# Reshaping a minibinder against an antitoxin Panacea domain protein

The binder covers a target surface with two kinds of chemistry. One part is a helix near the end of the chain, where aromatic and aliphatic side chains lie among acidic ones. The other is a stretch of helix and loop rich in aspartate and glutamate. The target is an antitoxin SocA-like Panacea domain-containing protein from Alphaproteobacteria, and the binder is a helical minibinder of 91 residues.

Target sequence: MTYDPKKAAQLIARFIQKSGGNSINVLKAVKLVYLADRESIGRYGFPILDETRVSMPHGPVNSTTYSHINGEYDLGACGWADYLEDKEHHQIALANTALTVDDLEELSDADLECVDAVWERFGVMNQWELRDWTHNPKNIPEWEDPNGASNPIPLIRIMTALGMENAKELADEVHDYRTIDRVFLAVRVH

Starting binder sequence: MSEELEEAVELLLSVAEGKDPEDKRVIEALIRAVEYFARGRQGFPFRRIYRVLRGVLSDEQAKRVFELLLEMASSERSKRIIQRYIERIEE

This is the structural model for those sequences.
Amino acid sequence: MTYDPKKAAQLIARFIQKSGGNSINVLKAVKLVYLADRESIGRYGFPILDETRVSMPHGPVNSTTYSHINGEYDLGACGWADYLEDKEHHQIALANTALTVDDLEELSDADLECVDAVWERFGVMNQWELRDWTHNPKNIPEWEDPNGASNPIPLIRIMTALGMENAKELADEVHDYRTIDRVFLAVRVH
Amino acid sequence: MSEELEEAVELLLSVAEGKDPEDKRVIEALIRAVEYFARGRQGFPFRRIYRVLRGVLSDEQAKRVFELLLEMASSERSKRIIQRYIERIEE
Repeated sequence: MTYDPKKAAQLIARFIQKSGGNSINVLKAVKLVYLADRESIGRYGFPILDETRVSMPHGPVNSTTYSHINGEYDLGACGWADYLEDKEHHQIALANTALTVDDLEELSDADLECVDAVWERFGVMNQWELRDWTHNPKNIPEWEDPNGASNPIPLIRIMTALGMENAKELADEVHDYRTIDRVFLAVRVH
Repeated sequence: MSEELEEAVELLLSVAEGKDPEDKRVIEALIRAVEYFARGRQGFPFRRIYRVLRGVLSDEQAKRVFELLLEMASSERSKRIIQRYIERIEE
């Protein structure tokens, strides 16, 4: 359970790079992040970001990433601001347009495959089309109407919605992956 | 398992023999990460692997591990990134 805001920022930055522009609509970014996590779960059995996903009235979101986008954290201290400017006029912009995909070093090749697949399918949709698509239970069965609040979407429900077999074995691999990653993040180097 | 995987694991196990329990735990996590990479399940950024390797291995050992990862890599992006880290160790 170790959220990496630098990785989340790089994930959004990659979507902006894929757009060919310098910024992206905030609601669109929020939905693309959820869809990228979902793609990773379907392909590899684990999410890109180690955080809680939640059902909100207008569809699912990654809870901690959503809060970072909305400025609820010190974005300079965590390294987010190295990749993304503060949101302005419902847009979030690249802080450094000179960075390449190879400079987004918190993203694995598996993460980038998921971004590419999600962008190919959903990149043409505007923020309202994405909102409508993602809070439709026919498209996202794990989403449930929270009646004005927010409800957690457990990983097992996403796996079930994706039709994945052996969900317990996959959940054990997710646990092993998170344990390894937690060890790596705790290491003091130099 | 591949020859590259065997060599990487043997190198890491050899290093672990002289380490305190915390560093042994880190090296065990590195072995699992390398095994995932060899199976095509690359879920760990190379930046993270690089930082951890430099924390518990000599420059020569860290370089050798990355050289073995380079030989196992299947994507051009992975090869470019691994090569960049090998060069960084050499500097």

All structures and outcomes here come from computational prediction, with nothing measured. Each round changes the binder and is compared with the parent sequence, meaning the best design so far.

## Round 1: L30R and R77K

Do L30R and R77K help or hurt predicted binding?

Result: They hurt, and the parent sequence stays.

In the parent sequence, L30 in helix 2 rests against target F184, while R77 in helix 5 pairs with target D102 and D109 and hydrogen-bonds to the target backbone. The variant cannot be placed reliably. Charge beside an aromatic ring, or lysine's more limited hydrogen bonding, could be responsible.

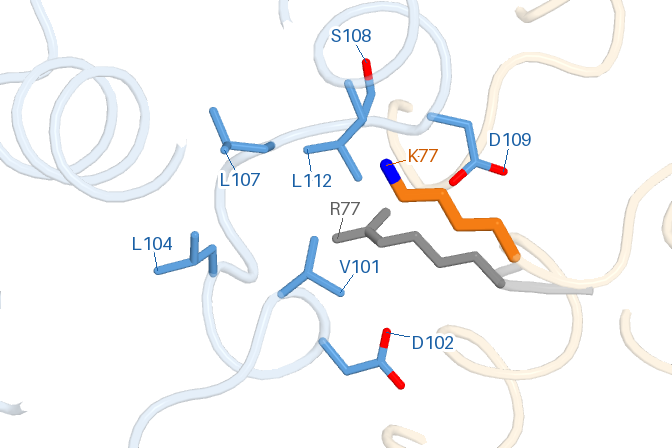
R77K laid onto the parent pose, with the old side chain gray, the new one orange, and target residues including D102 and D109 blue. Here and below, any dashes link polar atoms that lie close in one sampled model; only those that persist from model to model count as bonds in the text.

## Round 2: R47E and R84K

Can you say whether R47E and R84K raise predicted binding?

Result: They don't; they lower it, and both are dropped.

Binder R47 in helix 3 forms a salt bridge with target E106, and binder R84 in helix 5 forms one with target E105. The variant's pose is uncertain. Glutamate may be repelled by this acidic loop, although the lysine could also contribute.

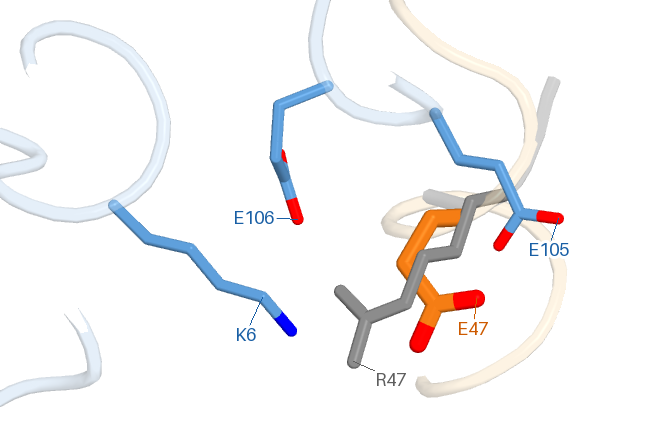
R47E with target K6, E105 and E106.

## Round 3: R48E

Does R48E reduce predicted binding to the target?

Result: Yes, it reduces it, so R48 stays.

From binder helix 3, R48 makes salt bridges with target D4, E106 and D181. No dependable pose emerges for the variant, but an acid placed among those acids would plausibly be repelled.

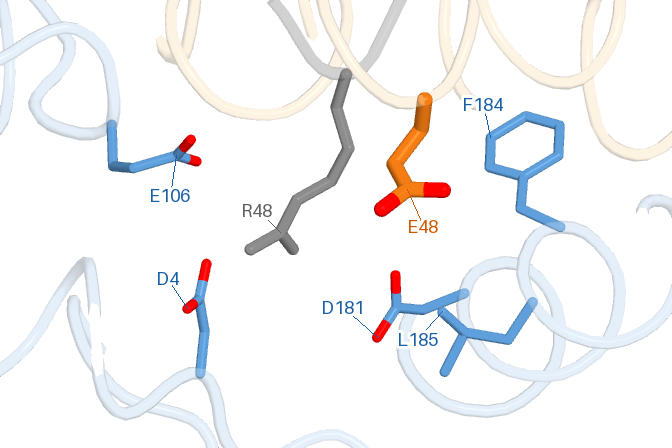
R48E with target D4, E106, D181, F184 and L185.

## Round 4: F44M

Is F44M expected to help or hurt binding?

Result: Neither, and the parent sequence stands.

F44, in the binder loop between helices 2 and 3, lies against target Y177, I180, D181 and F184. Methionine keeps these contacts except the one with I180, suggesting that a flexible nonpolar chain can stand in for the ring.

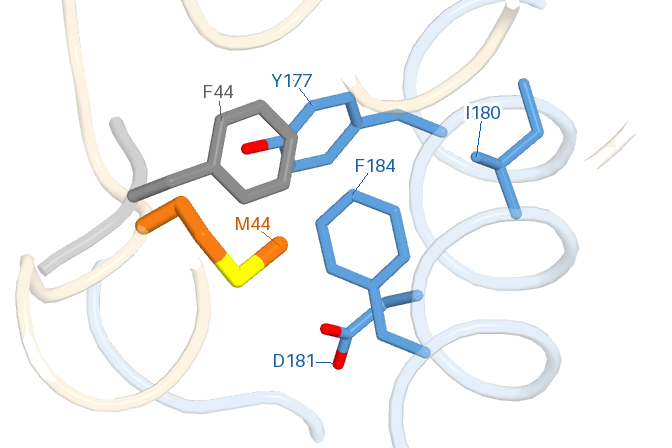
F44M with target Y177, I180, D181 and F184.

## Round 5: A29Y

Does A29Y raise computed binding?

Result: It doesn't; binding is flat, and alanine stays.

A29 in binder helix 2 touches target V183. Tyrosine also reaches target T179 and I180, so there appears to be room for a ring, though filling it brings no evident benefit.

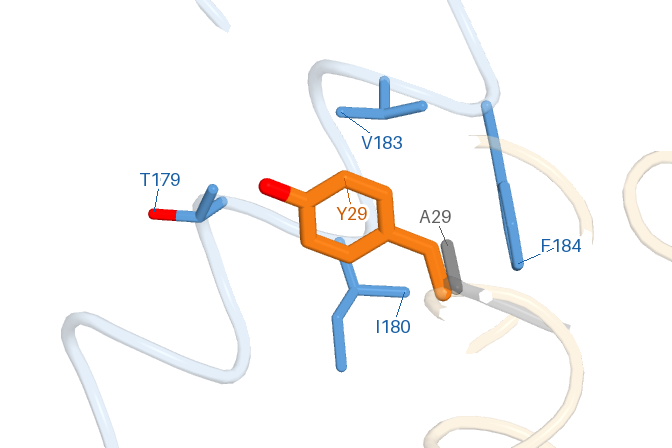
A29Y with target T179, I180, V183 and F184.

## Round 6: V26T and G43R

Do V26T and G43R reduce modelled binding?

Result: No, they increase it, and both enter the parent sequence.

In binder helix 2, threonine meets target V187 just as valine does. In the loop, G43 offers only a backbone hydrogen bond to target Y177, whereas arginine lies against target Y44, F46 and Y177 and pairs with E173. Elsewhere, binder R48 loses its salt bridges to target D4 and E106.

Arginine's long chain and flat, charged tip suit an aromatic patch edged by acid. It is the likelier contributor, but the two changes are not tested separately.

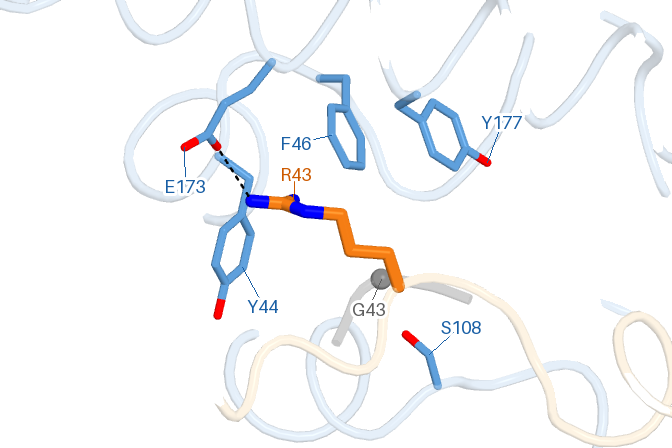
G43R with target Y44, F46, E173 and Y177.

## Round 7: Q42L

Does Q42L help or hurt predicted binding?

Result: It helps and is carried forward.

Binder loop residue Q42 touches target S108 and D109 and hydrogen-bonds to the backbone of D109 and A110. Leucine only grazes target A110. Binder I49 gains contact with target F184 as binder A33 loses it, and binder R43 loses its bridge to target E173. These contacts do not explain the gain.

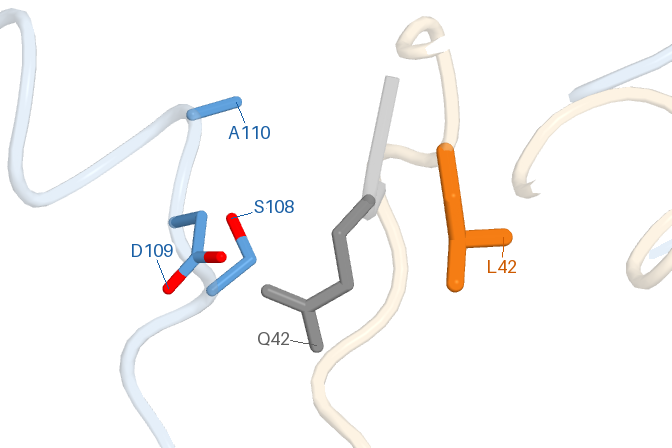
Q42L with target S108, D109 and A110.

## Round 8: R43G and F44K

Can you say whether R43G and F44K raise predicted binding?

Result: They don't; they lower it, and neither is kept.

Glycine gives up the binder loop's side-chain packing against target Y44, F46 and Y177. Lysine gains a salt bridge to target D181 but loses F184, and binder Y36 loses its hydrogen bond to target D176. The new charge pair apparently cannot offset the combined losses.

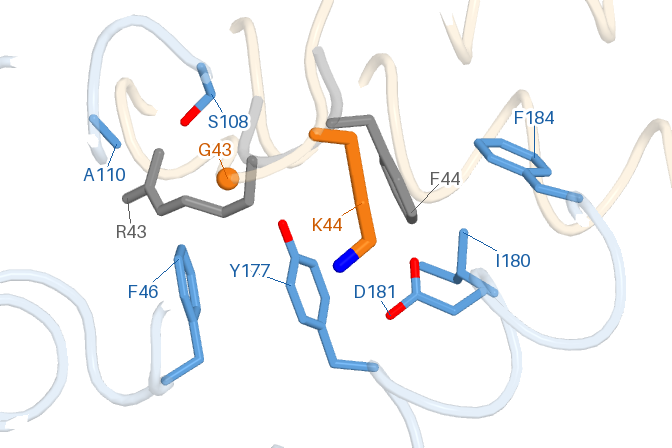
F44K and R43G with target residues including F46, Y177, D181 and F184.

## Round 9: F44Q

Does F44Q reduce computed binding?

Result: No, binding holds, and the parent sequence keeps F44.

Like phenylalanine, glutamine contacts target Y177, I180 and F184, and it adds a hydrogen bond to D181. Taken with methionine, this suggests that reach matters more than aromatic character at this loop position.

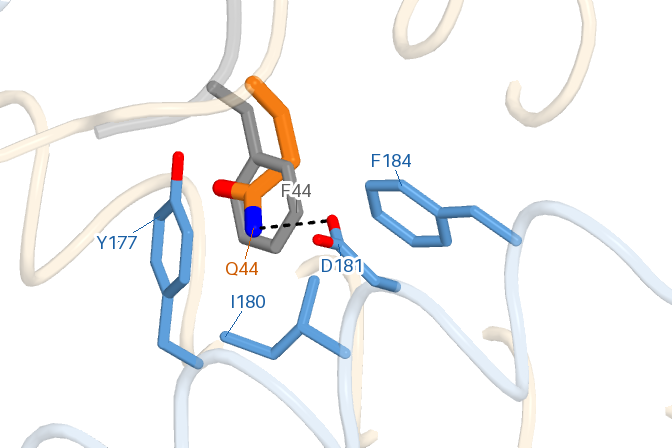
F44Q with target Y177, I180, D181 and F184.

## Round 10: R77V and S78L

Do R77V and S78L help or hurt modelled binding?

Result: They hurt greatly and are discarded.

In binder helix 5, R77 bridges target D102 and D109 and hydrogen-bonds to the backbone of target V101, L104 and L107. Binder S78 also hydrogen-bonds to D109. The variant has no reliable pose, probably because nonpolar side chains can supply none of these bonds.

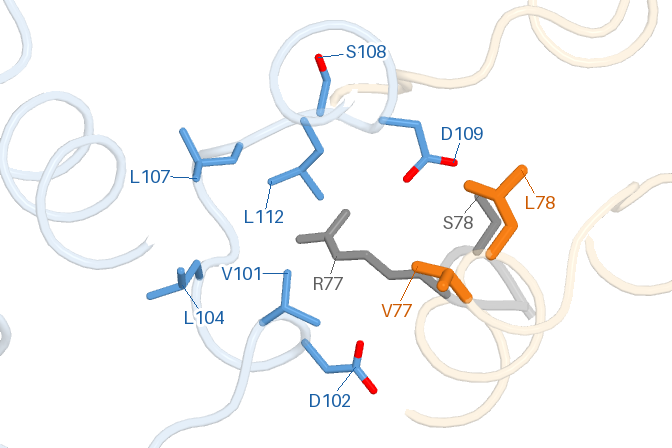
R77V and S78L laid onto the parent pose, with target residues including V101, D102, L107 and D109.

## Round 11: R51K

Is R51K predicted to raise binding?

Result: It isn't; binding is flat, and R51 stays.

R51 in binder helix 3 only brushes target V189, while lysine sits near the similarly charged target R188. The swap preserves charge and seems to have little contact to disturb.

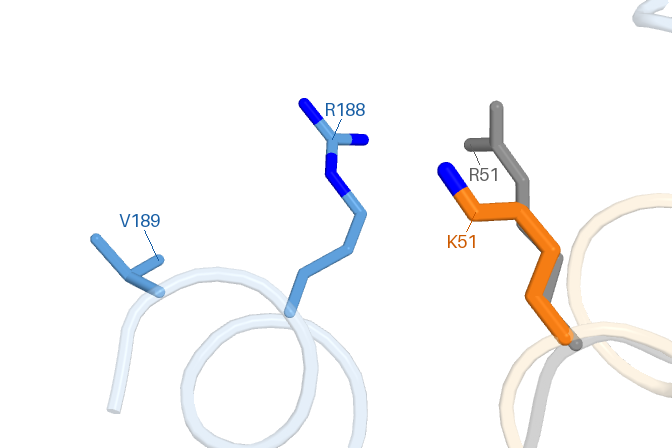
R51K with target R188 and V189.

## Round 12: D20N and P21E

Do D20N and P21E reduce predicted binding?

Result: No, they increase it, and both join the parent sequence.

These binder positions lie where a loop enters helix 2, and neither contacts the target steadily before or after. Elsewhere, binder A33 regains target F184, and binder R43 gains a hydrogen bond to target S40 and a salt bridge to D111. An indirect effect through the start of the helix is possible, but the cause is unclear.

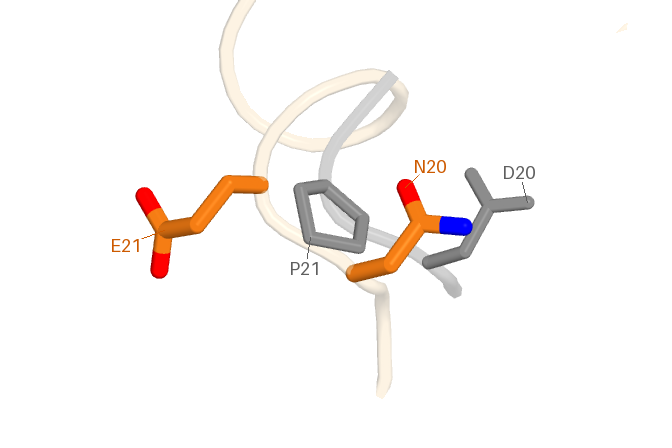
D20N and P21E, with no target residue close enough to draw.

## Round 13: T26V, Y36F, R43K and F44V

Do T26V, Y36F, R43K and F44V help or hurt predicted binding?

Result: They hurt, and all are dropped.

In binder helix 2, V26 keeps target V187 and adds V183, while F36 loses the hydrogen bond to target D176 and contact with Y177. In the loop, K43 keeps the bridge to target D111 but misses F46, and the short V44 no longer reaches target I180 or D181. Thinner loop packing is a plausible cause, though no change is isolated.

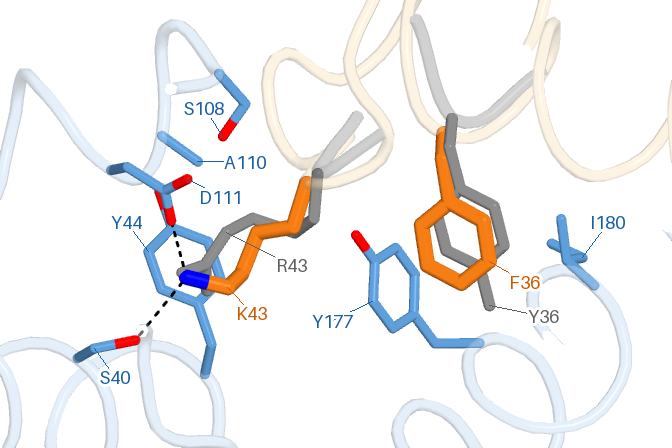
R43K and Y36F with target residues including S40, Y44, D111, Y177 and I180.

## Round 14: R25F and L30W

Can you say whether R25F and L30W raise computed binding?

Result: They don't; they lower it sharply, and the parent sequence stands.

Both sit in binder helix 2. F25 rests against target V183, which arginine hardly reaches, and W30 retains leucine's contact with target F184. However, binder F44 and I49 both lose F184. The bulky tryptophan may crowd them away, though a role for F25 cannot be excluded.

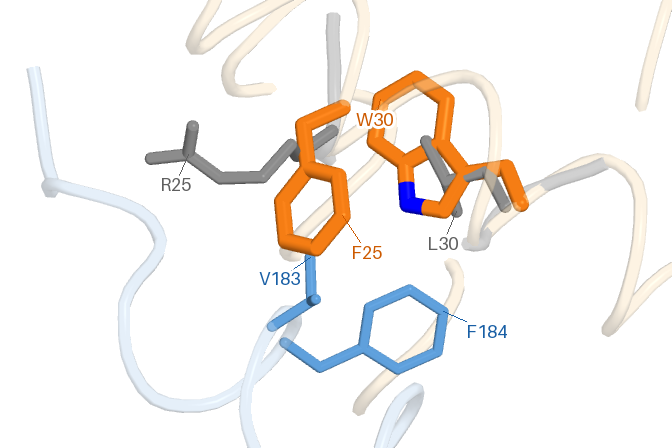
L30W and R25F with target V183 and F184.

## Round 15: R32K

Does R32K reduce modelled binding?

Result: No, binding holds, and the change is not adopted.

From binder helix 2, either side chain pairs with target D176 and touches I180. A long, positively charged residue of either kind seems sufficient.

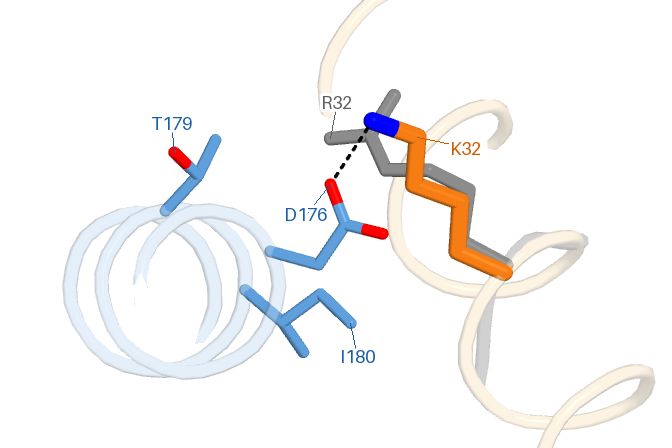
R32K with target D176, T179 and I180.

## Round 16: L13E, R47I, R48M and L69M

Do L13E, R47I, R48M and L69M help or hurt predicted binding?

Result: They help, and all enter the parent sequence.

In binder helix 3, R47I trades a salt bridge with target E106 for packing against E105 and E106. R48M trades a bridge with target D181 for packing against F184. Binder positions 13 and 69, in helices 1 and 4, make no steady target contact in either form.

No single change can be credited. Still, positive charge is evidently dispensable at 47 and 48 in this setting, so the glutamates of rounds 2 and 3 may suffer more from repulsion than from the missing arginines.

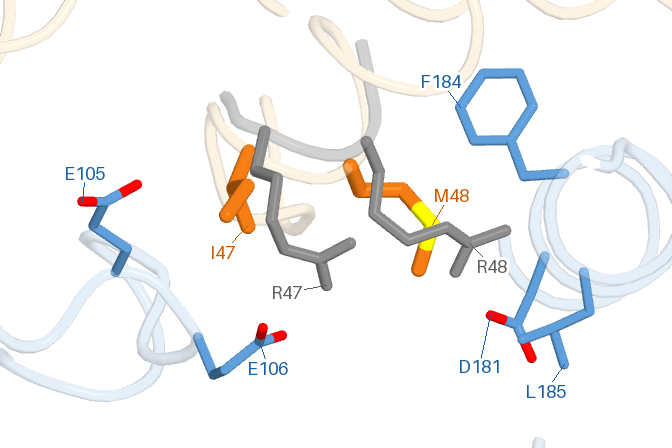
R48M and R47I with target E105, E106, D181, F184 and L185.

## Round 17: A29L, L30R, G55N and R80D

Do A29L, L30R, G55N and R80D raise predicted binding?

Result: They don't; they lower it greatly, and none is kept.

In the parent sequence, A29 nestles against target I180, V183 and F184, and binder L30 also meets F184. Binder G55 in helix 3 skims target V187, and binder R80 in helix 5 pairs with target D102. The variant's placement is uncertain. Charge on the nonpolar face and repulsion from D102 are both plausible causes, while bulk at 29 is less convincing because tyrosine is tolerated there.

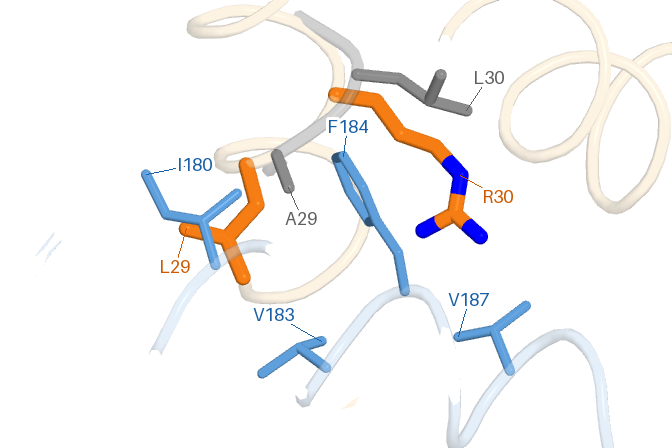
A29L and L30R with target I180, V183, F184 and V187.

## Round 18: Y36F

Does Y36F reduce computed binding?

Result: No, binding holds, and Y36 stays.

In binder helix 2, phenylalanine loses the hydrogen bond to target D176 and contact with E173, but still lies against D176 and I180. The hydroxyl appears dispensable, which points toward the other changes in round 13, although the parent sequence now differs.

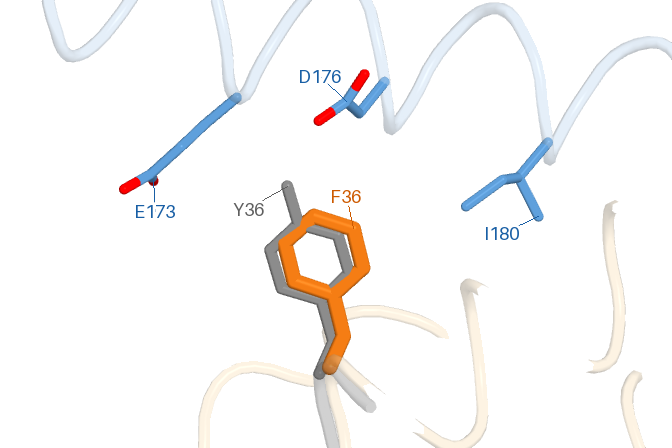
Y36F with target E173, D176 and I180.

## The resulting design

The best design comes from round 16, and its predicted binding is far better than that of the start, with a confidently modelled interface. It carries L13E, D20N, P21E, V26T, Q42L, G43R, R47I, R48M and L69M.

Final binder sequence: MSEELEEAVELLESVAEGKNEEDKRTIEALIRAVEYFARGRLRFPFIMIYRVLRGVLSDEQAKRVFELMLEMASSERSKRIIQRYIERIEE

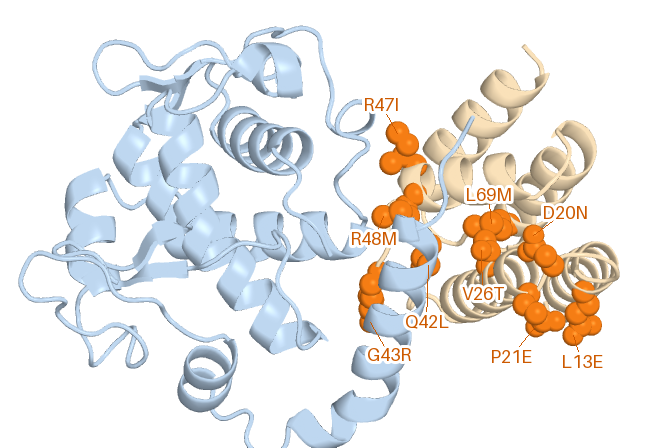
The whole final complex, with the target pale blue, the binder pale orange, and side chains that differ from the start as orange spheres.

## What this target wants from a binder

The predictions favor a largely nonpolar cover over target I180, V183, F184 and V187, supplied by binder T26, A29, L30, A33, M48, I49 and V52. Leucine is the safest choice at 30, since every variant with arginine or tryptophan there fares worse, always alongside other changes.

In the binder loop, they favor leucine at 42 and arginine at 43, the latter lying against target Y44, F46 and Y177. Binder position 44 accepts phenylalanine, methionine or glutamine, all uncharged and fairly long, while lysine and valine appear only in losing combinations. Nearby, binder position 32 takes arginine or lysine, and 36 takes tyrosine or phenylalanine.

Against the acidic stretch from target D102 to D109, the predictions favor keeping the positive charges and hydrogen-bond donors of binder helix 5, including R77, S78, R80 and R84. Nonpolar side chains can serve at binder positions 47 and 48. The changes to avoid are making 77 and 78 both nonpolar and placing an acid at 48, and probably also at 47 or 80.